The target was a gamma-glutamylcyclotransferase AIG2-like domain-containing protein from Rubrobacteraceae.

Target sequence: MGTNHPVAATFGMFFYGTLKRGQRNHGYCRGALEVRGATVRGSLYDLPEGYPALVVPENNILTVGTADPVRDAGADLGAGWKKTPAPEAPTVFGELYVFDDAAERLPAIDSLEGFAPGDPTSPYRRVLVPARTDGSTTAAWAYVASETRGRHLPGGRWPA

Starting minibinder sequence: MKEEYKISVKGVSEEKKDEIAEEAVKALVEIGLVNVTVEKRGDELVFIGEKESSEQIKRIAEVIKEELEN

Modelled complex:
């Protein structure tokens, strides 16, 4: 009698701004399987609009999100191993969230964050980057600005 | 369902272990493994991933181990 649905792939998202616990958009994170404190390498800026922007080293961008959220959650990035030097970059503090509902979650948060998949003029990109939690490293999706603007937050925390 | 694979990082600084872990995740993602966690456990880095991926994880981990030894 039961209805069986395919188990959706889990995926990680790193949030550093208004989606964090205690911030005004945290409701968009309802249904997360896990939330942990986390960091990524990058620089954080306080924008006059009242939210932050993250800029990361291009060498840390593992892939860019697409219009296909299910594929993004289980992305097949191709073949080939090559060693890349670790970039020098400041630390940005935020939270790592684990979800299992990419088809609904990613378009909703893409819309909130202003990522337009497939549009090279999009001011924000959803990118896959290494994220560190206490003692662990994993890949996580994060929203990054295409250009630097606003006031640099040298401590890597918003609100500052 | 999840399996662990471990390599030694004895004598490696904590910051260098973090850098190695980030490079490992990058390498794993480049071959299509986006859900592998690399965890620091003392003198070991532990690769935690799906059983179906264990051979690819082992290959990446062993390349990293070999680079540390040289």
């Amino acid at each position: 009698m039961g209805t069986n649905h395919p188990v959706a792939a889990t995926f990680g998202m790193f949030f550093y701004g208004t989606l964090k616990r205690g911030q005004r958009n945290h409701g968009y994170c309802r249904g997360a399987l896990e939330v942990r404190g986390a960091t990524v390498r990058g620089s954080l800026y306080d924008l006059p609009e009242g939210y932050p922007a993250l800029v990361v080293p291009e060498n840390n961008i593992l892939t860019v999100g697409t219009a296909d959220p299910v594929r993004d959650a289980g992305a097949d990035l191709g073949a080939g191993w090559k060693k890349t030097p670790a970039p020098e970059a400041p630390t940005v503090f935020g939270e790592l969230y684990v979800f299992d509902d990419a088809a609904e979650r990613l378009p909703a948060i893409d819309s909130l964050e202003g990522f337009a998949p497939g549009d090279p003029t999009s001011p924000y990109r959803r990118v896959l980057v290494p994220a560190r939690t206490d003692g662990s490293t994993t890949a996580a999706w994060a929203y990054v600005a295409s250009e630097t603007r606003g006031r640099h937050l040298p401590g890597g925390r918003w609100p500052a | 369902m999840k399996e662990e694979y471990k390599i030694s990082v004895k004598g490696v600084s904590e910051e260098k272990k973090d850098e190695i872990a980030e490079e490992a995740v990058k390498a794993l993602v480049e071959i299509g493994l986006v859900n592998v966690t690399v965890e620091k456990r003392g003198d070991e880095l532990v690769f935690i991933g799906e059983k179906e991926s264990s051979e690819q994880i082992k290959r990446i981990a062993e390349v990293i181990k070999e680079e540390l030894e040289n």

All structures and effects on binding were computed, not measured.

The first variant put glutamate in place of Val34, a binder loop residue that rested against the target's Gly74, Leu77 and Leu128. Predicted binding was far weaker, and the starting design remained the running best. No reliable bound structure emerged, probably because a longer, charged side chain suited these nonpolar neighbours poorly.

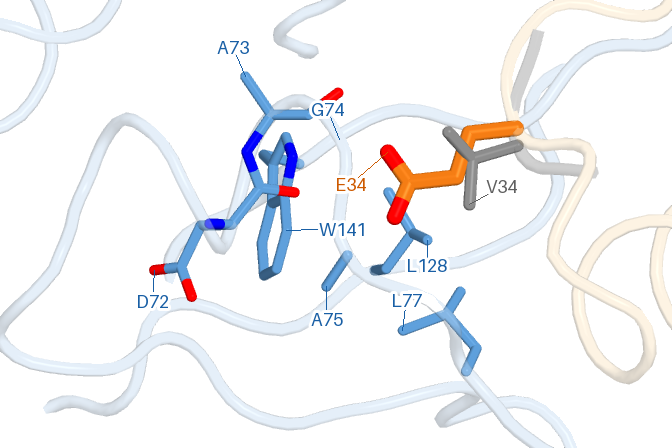
Glutamate (orange) in place of Val34 (gray), with target residues including Gly74, Leu77, Leu128 and Trp141 in blue. Each close-up shows one of several predicted models, with close polar atoms joined by dashes; the text follows the consensus of the predictions, so the two can differ.

Arginine was tried in place of Val29, which reached from the binder's first helix to the target's Leu62 and Leu128. This made predicted binding much weaker. The binder could not be placed with confidence, suggesting that the two leucines needed a compact hydrophobic partner.

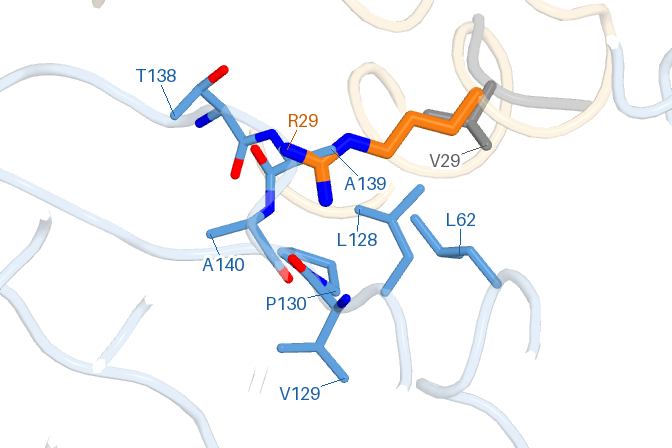
Arginine in place of Val29, overlaid on the earlier design's pose near target Leu62, Leu128 and Pro130.

In the binder's second strand, alanine went in place of Val36, which only grazed the target's Thr137 and Thr138. Binding was predicted to be weaker, with no dependable pose. Valine favors strand structure more than alanine does, so the mutation may have loosened a strand that paired with the target's backbone.

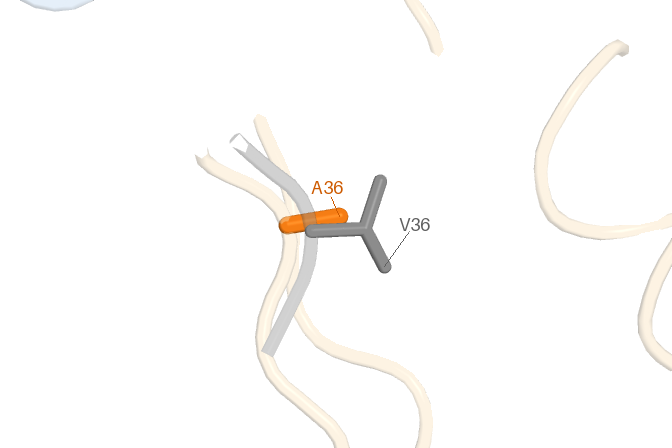
Alanine in place of Val36, with no target residue close enough to be drawn.

Next came phenylalanine in place of Gly32, a binder loop residue in light contact with the target's Ala75, Asp76 and Leu77. The prediction was for much weaker binding. The bound arrangement was uncertain, but the loop may have relied on glycine's small size or its ability to adopt unusual backbone angles.

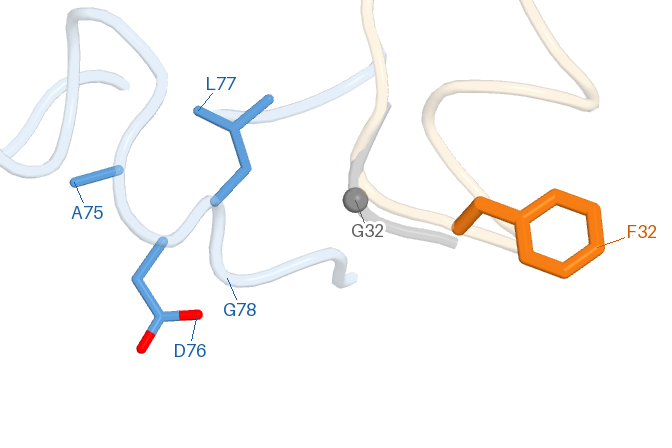
Phenylalanine in place of Gly32, beside target Ala75, Asp76, Leu77 and Gly78.

One variant combined tyrosine in place of Val25 with histidine in place of Val36. Val25, on the binder's first helix, lay against the target's Thr137, Thr138 and Ala139, while Val36 brushed both threonines. Predicted binding was far weaker, and the complex became uncertain. The larger rings may have crowded the target's strand, though neither mutation could be blamed alone.

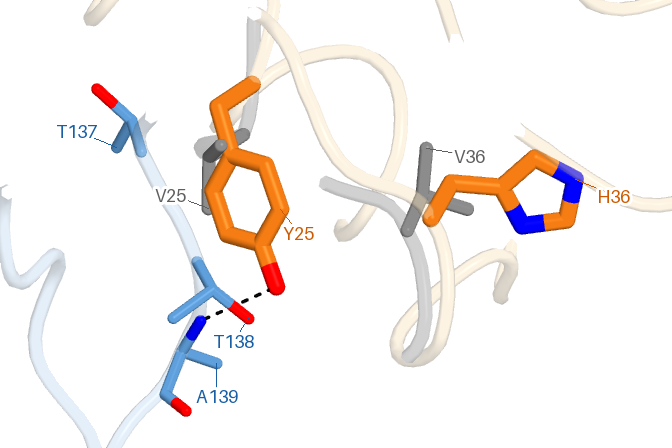
Tyrosine in place of Val25 and histidine in place of Val36, with target Thr137, Thr138 and Ala139.

Serine in place of Thr37 was paired with aspartate in place of Glu39, both on the binder's second strand. Thr37 had skimmed the target's Ser136, Thr137 and Thr138, and Glu39 its Gly135 and Ser136. Together the mutations left predicted binding much weaker, without a trustworthy pose. Both new residues favor strands less than those they replaced, which might have mattered more than the slight contacts did.

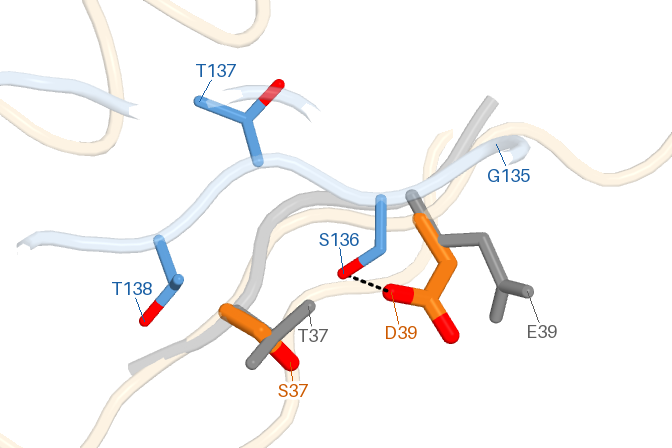
Serine in place of Thr37 and aspartate in place of Glu39, alongside target Gly135 through Thr138.

Aspartate in place of Glu39 appeared again, now with aspartate in place of Asn35, a binder loop residue that lightly touched the target's Thr10 and Ala73. Far weaker binding was predicted here too, and no convincing complex formed. The shared mutation at position 39 was a possible cause, but it was never tested alone, and the new charge at position 35 could also have contributed.

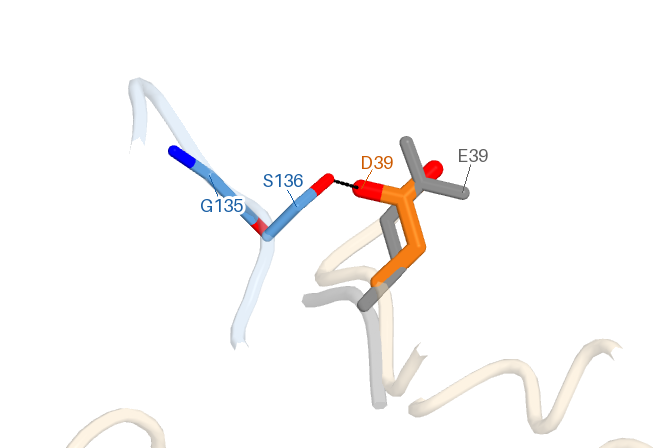
Aspartate in place of Glu39, near target Gly135 and Ser136.

On the binder's second helix, phenylalanine went in place of Ile64, which had no consistent contact with the target. Predicted binding came out weaker. The pose was unreliable and the contacts offered no explanation, although a bulky ring might have disturbed the binder's own fold.

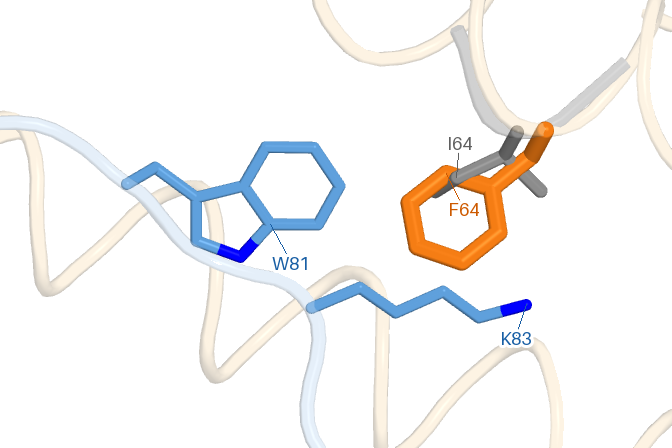
Phenylalanine in place of Ile64, with target Trp81 and Lys83.

Another variant carried valine in place of Glu23, a residue of the binder's first helix that grazed the target's Trp81, Thr84 and Pro85. Predicted binding was essentially unchanged, so the mutation was not kept. Val23 made no lasting target contact, and binder Val34 lost its contact with target Gly74. Neither loss appeared to matter much.

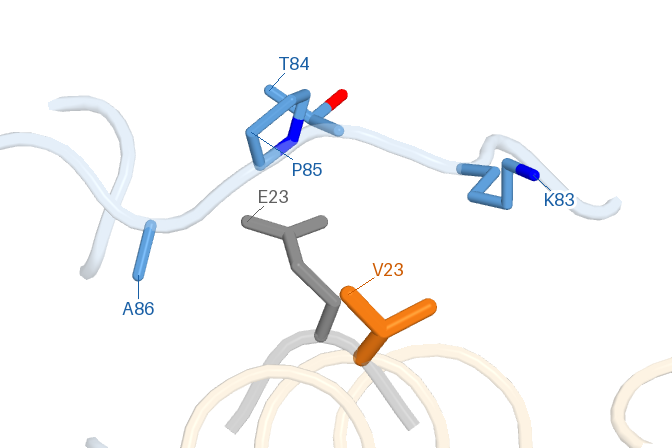
Valine in place of Glu23, near target Lys83, Thr84, Pro85 and Ala86.

A turn earlier on that helix, tyrosine was put in place of Glu19, which did not regularly touch the target. Binding was predicted to stay about the same, leaving the starting design as the running best. Tyr19 just reached target Pro85, and binder Lys26 gained a contact with target Asn60, but these additions were probably too marginal to help.

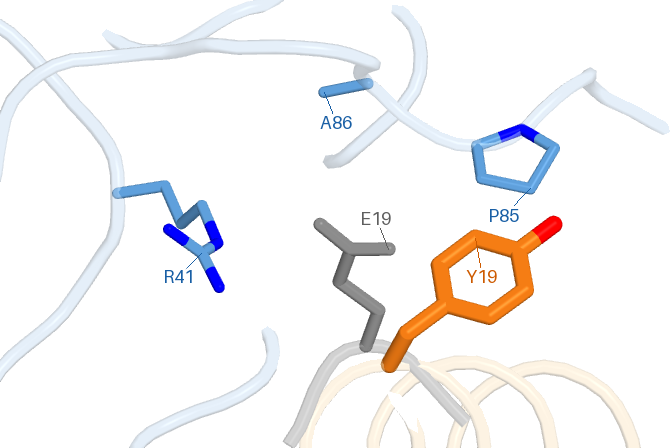
Tyrosine in place of Glu19, with target Arg41, Pro85 and Ala86.

Methionine was then tried in place of Lys40, which sat on the binder's second strand, touching the target's Gly135 and sharing a backbone hydrogen bond with it. The result was weaker predicted binding and an uncertain placement. Methionine can make the same backbone bond, so that bond alone did not explain the outcome. Lysine's charge or polarity may have played a part.

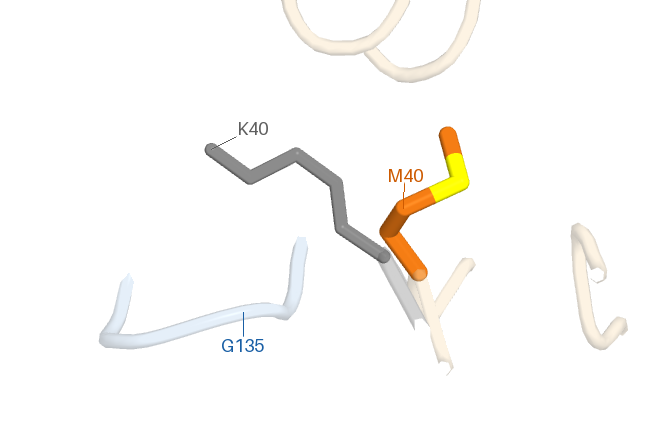
Methionine in place of Lys40, next to target Gly135.

Back on the binder's first helix, methionine went in place of Lys26, which leaned on the target's Leu62. Predicted binding was stronger, and this variant became the running best. Met26 touched both Leu62 and Pro130 of the target, while binder Glu30 gained a contact with target Lys82 and a hydrogen bond to its backbone. An uncharged, hydrophobic side chain likely suited the leucine and proline surface better.

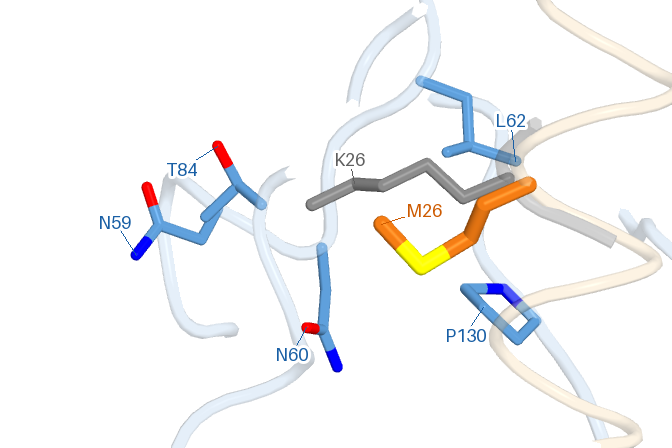
Methionine in place of Lys26, among target Asn60, Leu62 and Pro130.

With Met26 retained, aspartate was introduced in place of Gly32, which now brushed the target's Ala75, Asp76 and Gly78. Binding was predicted to be weaker than for the running best, so glycine stayed. Asp32 lay against target Ala75 and Asp76 and hydrogen-bonded to the backbone of Leu77, but it brought its negative charge close to that of Asp76. Binder Glu30 also lost its hydrogen bond to target Lys82. Repulsion may have outweighed the added contacts, although the earlier phenylalanine result suggested a broader preference for glycine here.

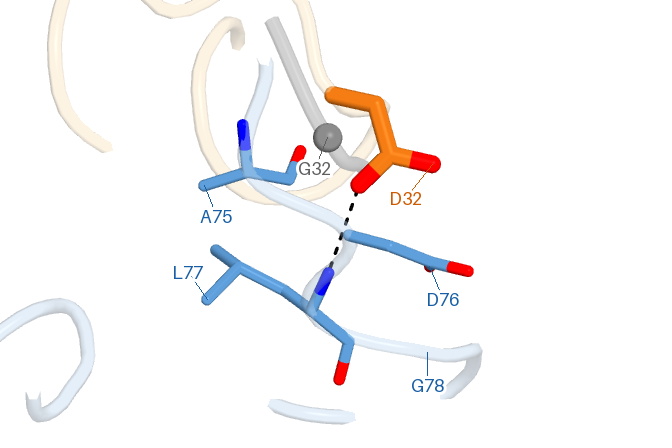
Aspartate in place of Gly32, facing target Ala75, Asp76, Leu77 and Gly78.

The next variant had tyrosine in place of Met26 and alanine in place of Glu30. Met26 had contacted the target's Leu62 and Pro130, while Glu30 had touched its Trp81 and Lys82 and hydrogen-bonded to the latter's backbone. Predicted binding became far stronger, and both mutations were carried into the new running best. Tyr26 rested on target Asn60, Pro85 and Pro130 and formed a hydrogen bond with Asn60, whereas Ala30 made only glancing contacts.

Elsewhere, binder Gly32 gained a backbone hydrogen bond with target Leu77, binder Leu33 met target Asp76, and binder Val25 exchanged target Thr138 for Pro130. The salt bridge from binder Asp18 to target Arg132 was lost. Tyrosine plausibly offered a ring for the prolines and a polar group for the asparagine, and the smaller alanine may have let the neighbouring loop settle closer. Their separate contributions remained unknown.

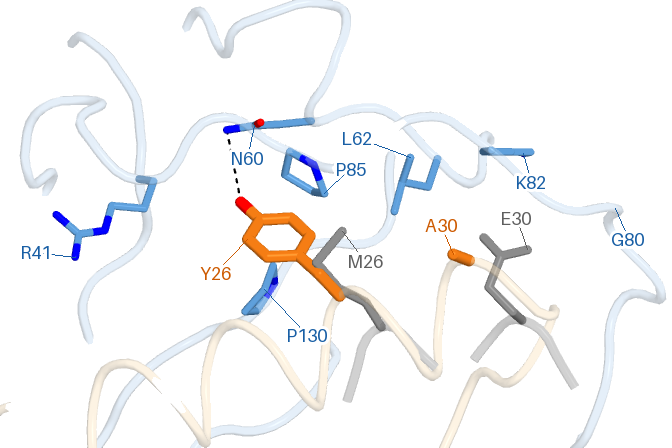
Tyrosine in place of Met26 and alanine in place of Glu30, with target Asn60, Leu62, Lys82, Pro85 and Pro130.

On this background, leucine was tested in place of Val34, which now nestled against the target's Leu77, Leu128 and Trp141 and shared a backbone hydrogen bond with its Ala75. Much weaker binding was predicted, and valine was retained. Leu34 still touched both leucines but lost the Trp141 contact and the hydrogen bond, while binder Glu22 and Val25 parted from target Pro130. Hydrophobicity alone seemed insufficient, since the pocket apparently favored valine's shorter shape.

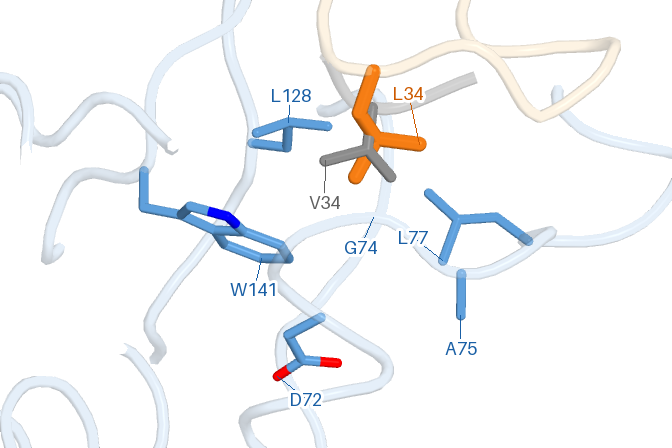
Leucine in place of Val34, among target Ala75, Leu77, Leu128 and Trp141.

Tyrosine was also put in place of Val34, in the same pocket of target Leu77, Leu128 and Trp141. Predicted binding was far weaker, and the binder had no well-defined position. The ring was probably too large, consistent with glutamate and leucine also being longer than valine.

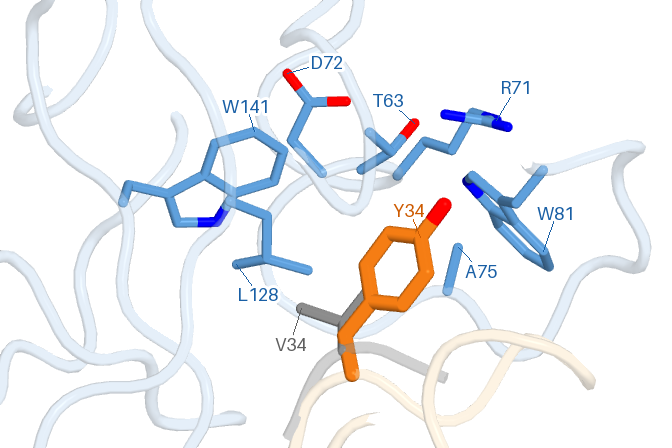
Tyrosine in place of Val34, with target Ala75, Trp81, Leu128 and Trp141.

The best design overall differed from the start by tyrosine in place of Lys26 and alanine in place of Glu30. Its predicted binding was far stronger than the starting design's, and its interface was modelled with confidence.

Final minibinder sequence: MKEEYKISVKGVSEEKKDEIAEEAVYALVAIGLVNVTVEKRGDELVFIGEKESSEQIKRIAEVIKEELEN

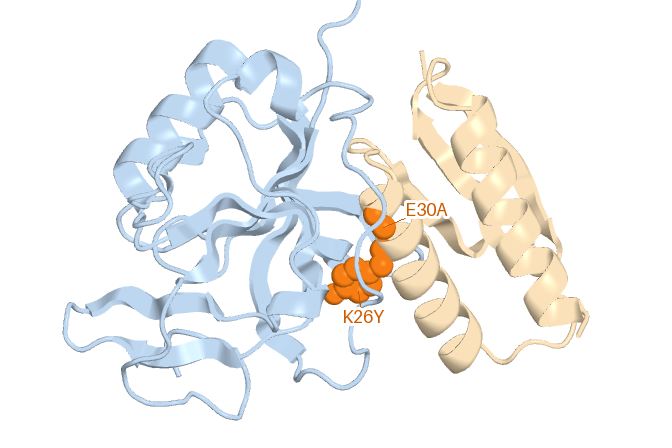
The final complex, with the target in pale blue, the binder in pale orange, and the Tyr26 and Ala30 side chains as orange spheres.

The predictions favored a binder that engaged this target through its first helix, the following loop and its second strand. On the helix, acidic Glu22 formed salt bridges with target Arg41 and Arg132, while compact, hydrophobic Val25 and Val29 covered the target surface around Ala139, Pro130, Leu62 and Leu128. Position 26 did better with methionine than lysine, and best with tyrosine accompanied by alanine at 30. In the loop, the predictions favored glycine at 32 and especially valine at 34, both hydrogen-bonded to the target's backbone. Along the strand, binder Val36, Val38 and Lys40 paired with the backbone of target Ala139, Thr137 and Gly135, and strand-friendly side chains appeared worth keeping, as did lysine at 40.

The predictions argued against longer or charged side chains at binder position 34, arginine at 29, phenylalanine or aspartate at 32, alanine at 36 and phenylalanine at 64. They also disfavored rings at 25 and 36 together, and both pairs containing aspartate at 39. The mutations at the peripheral positions 19 and 23 made little difference to predicted binding.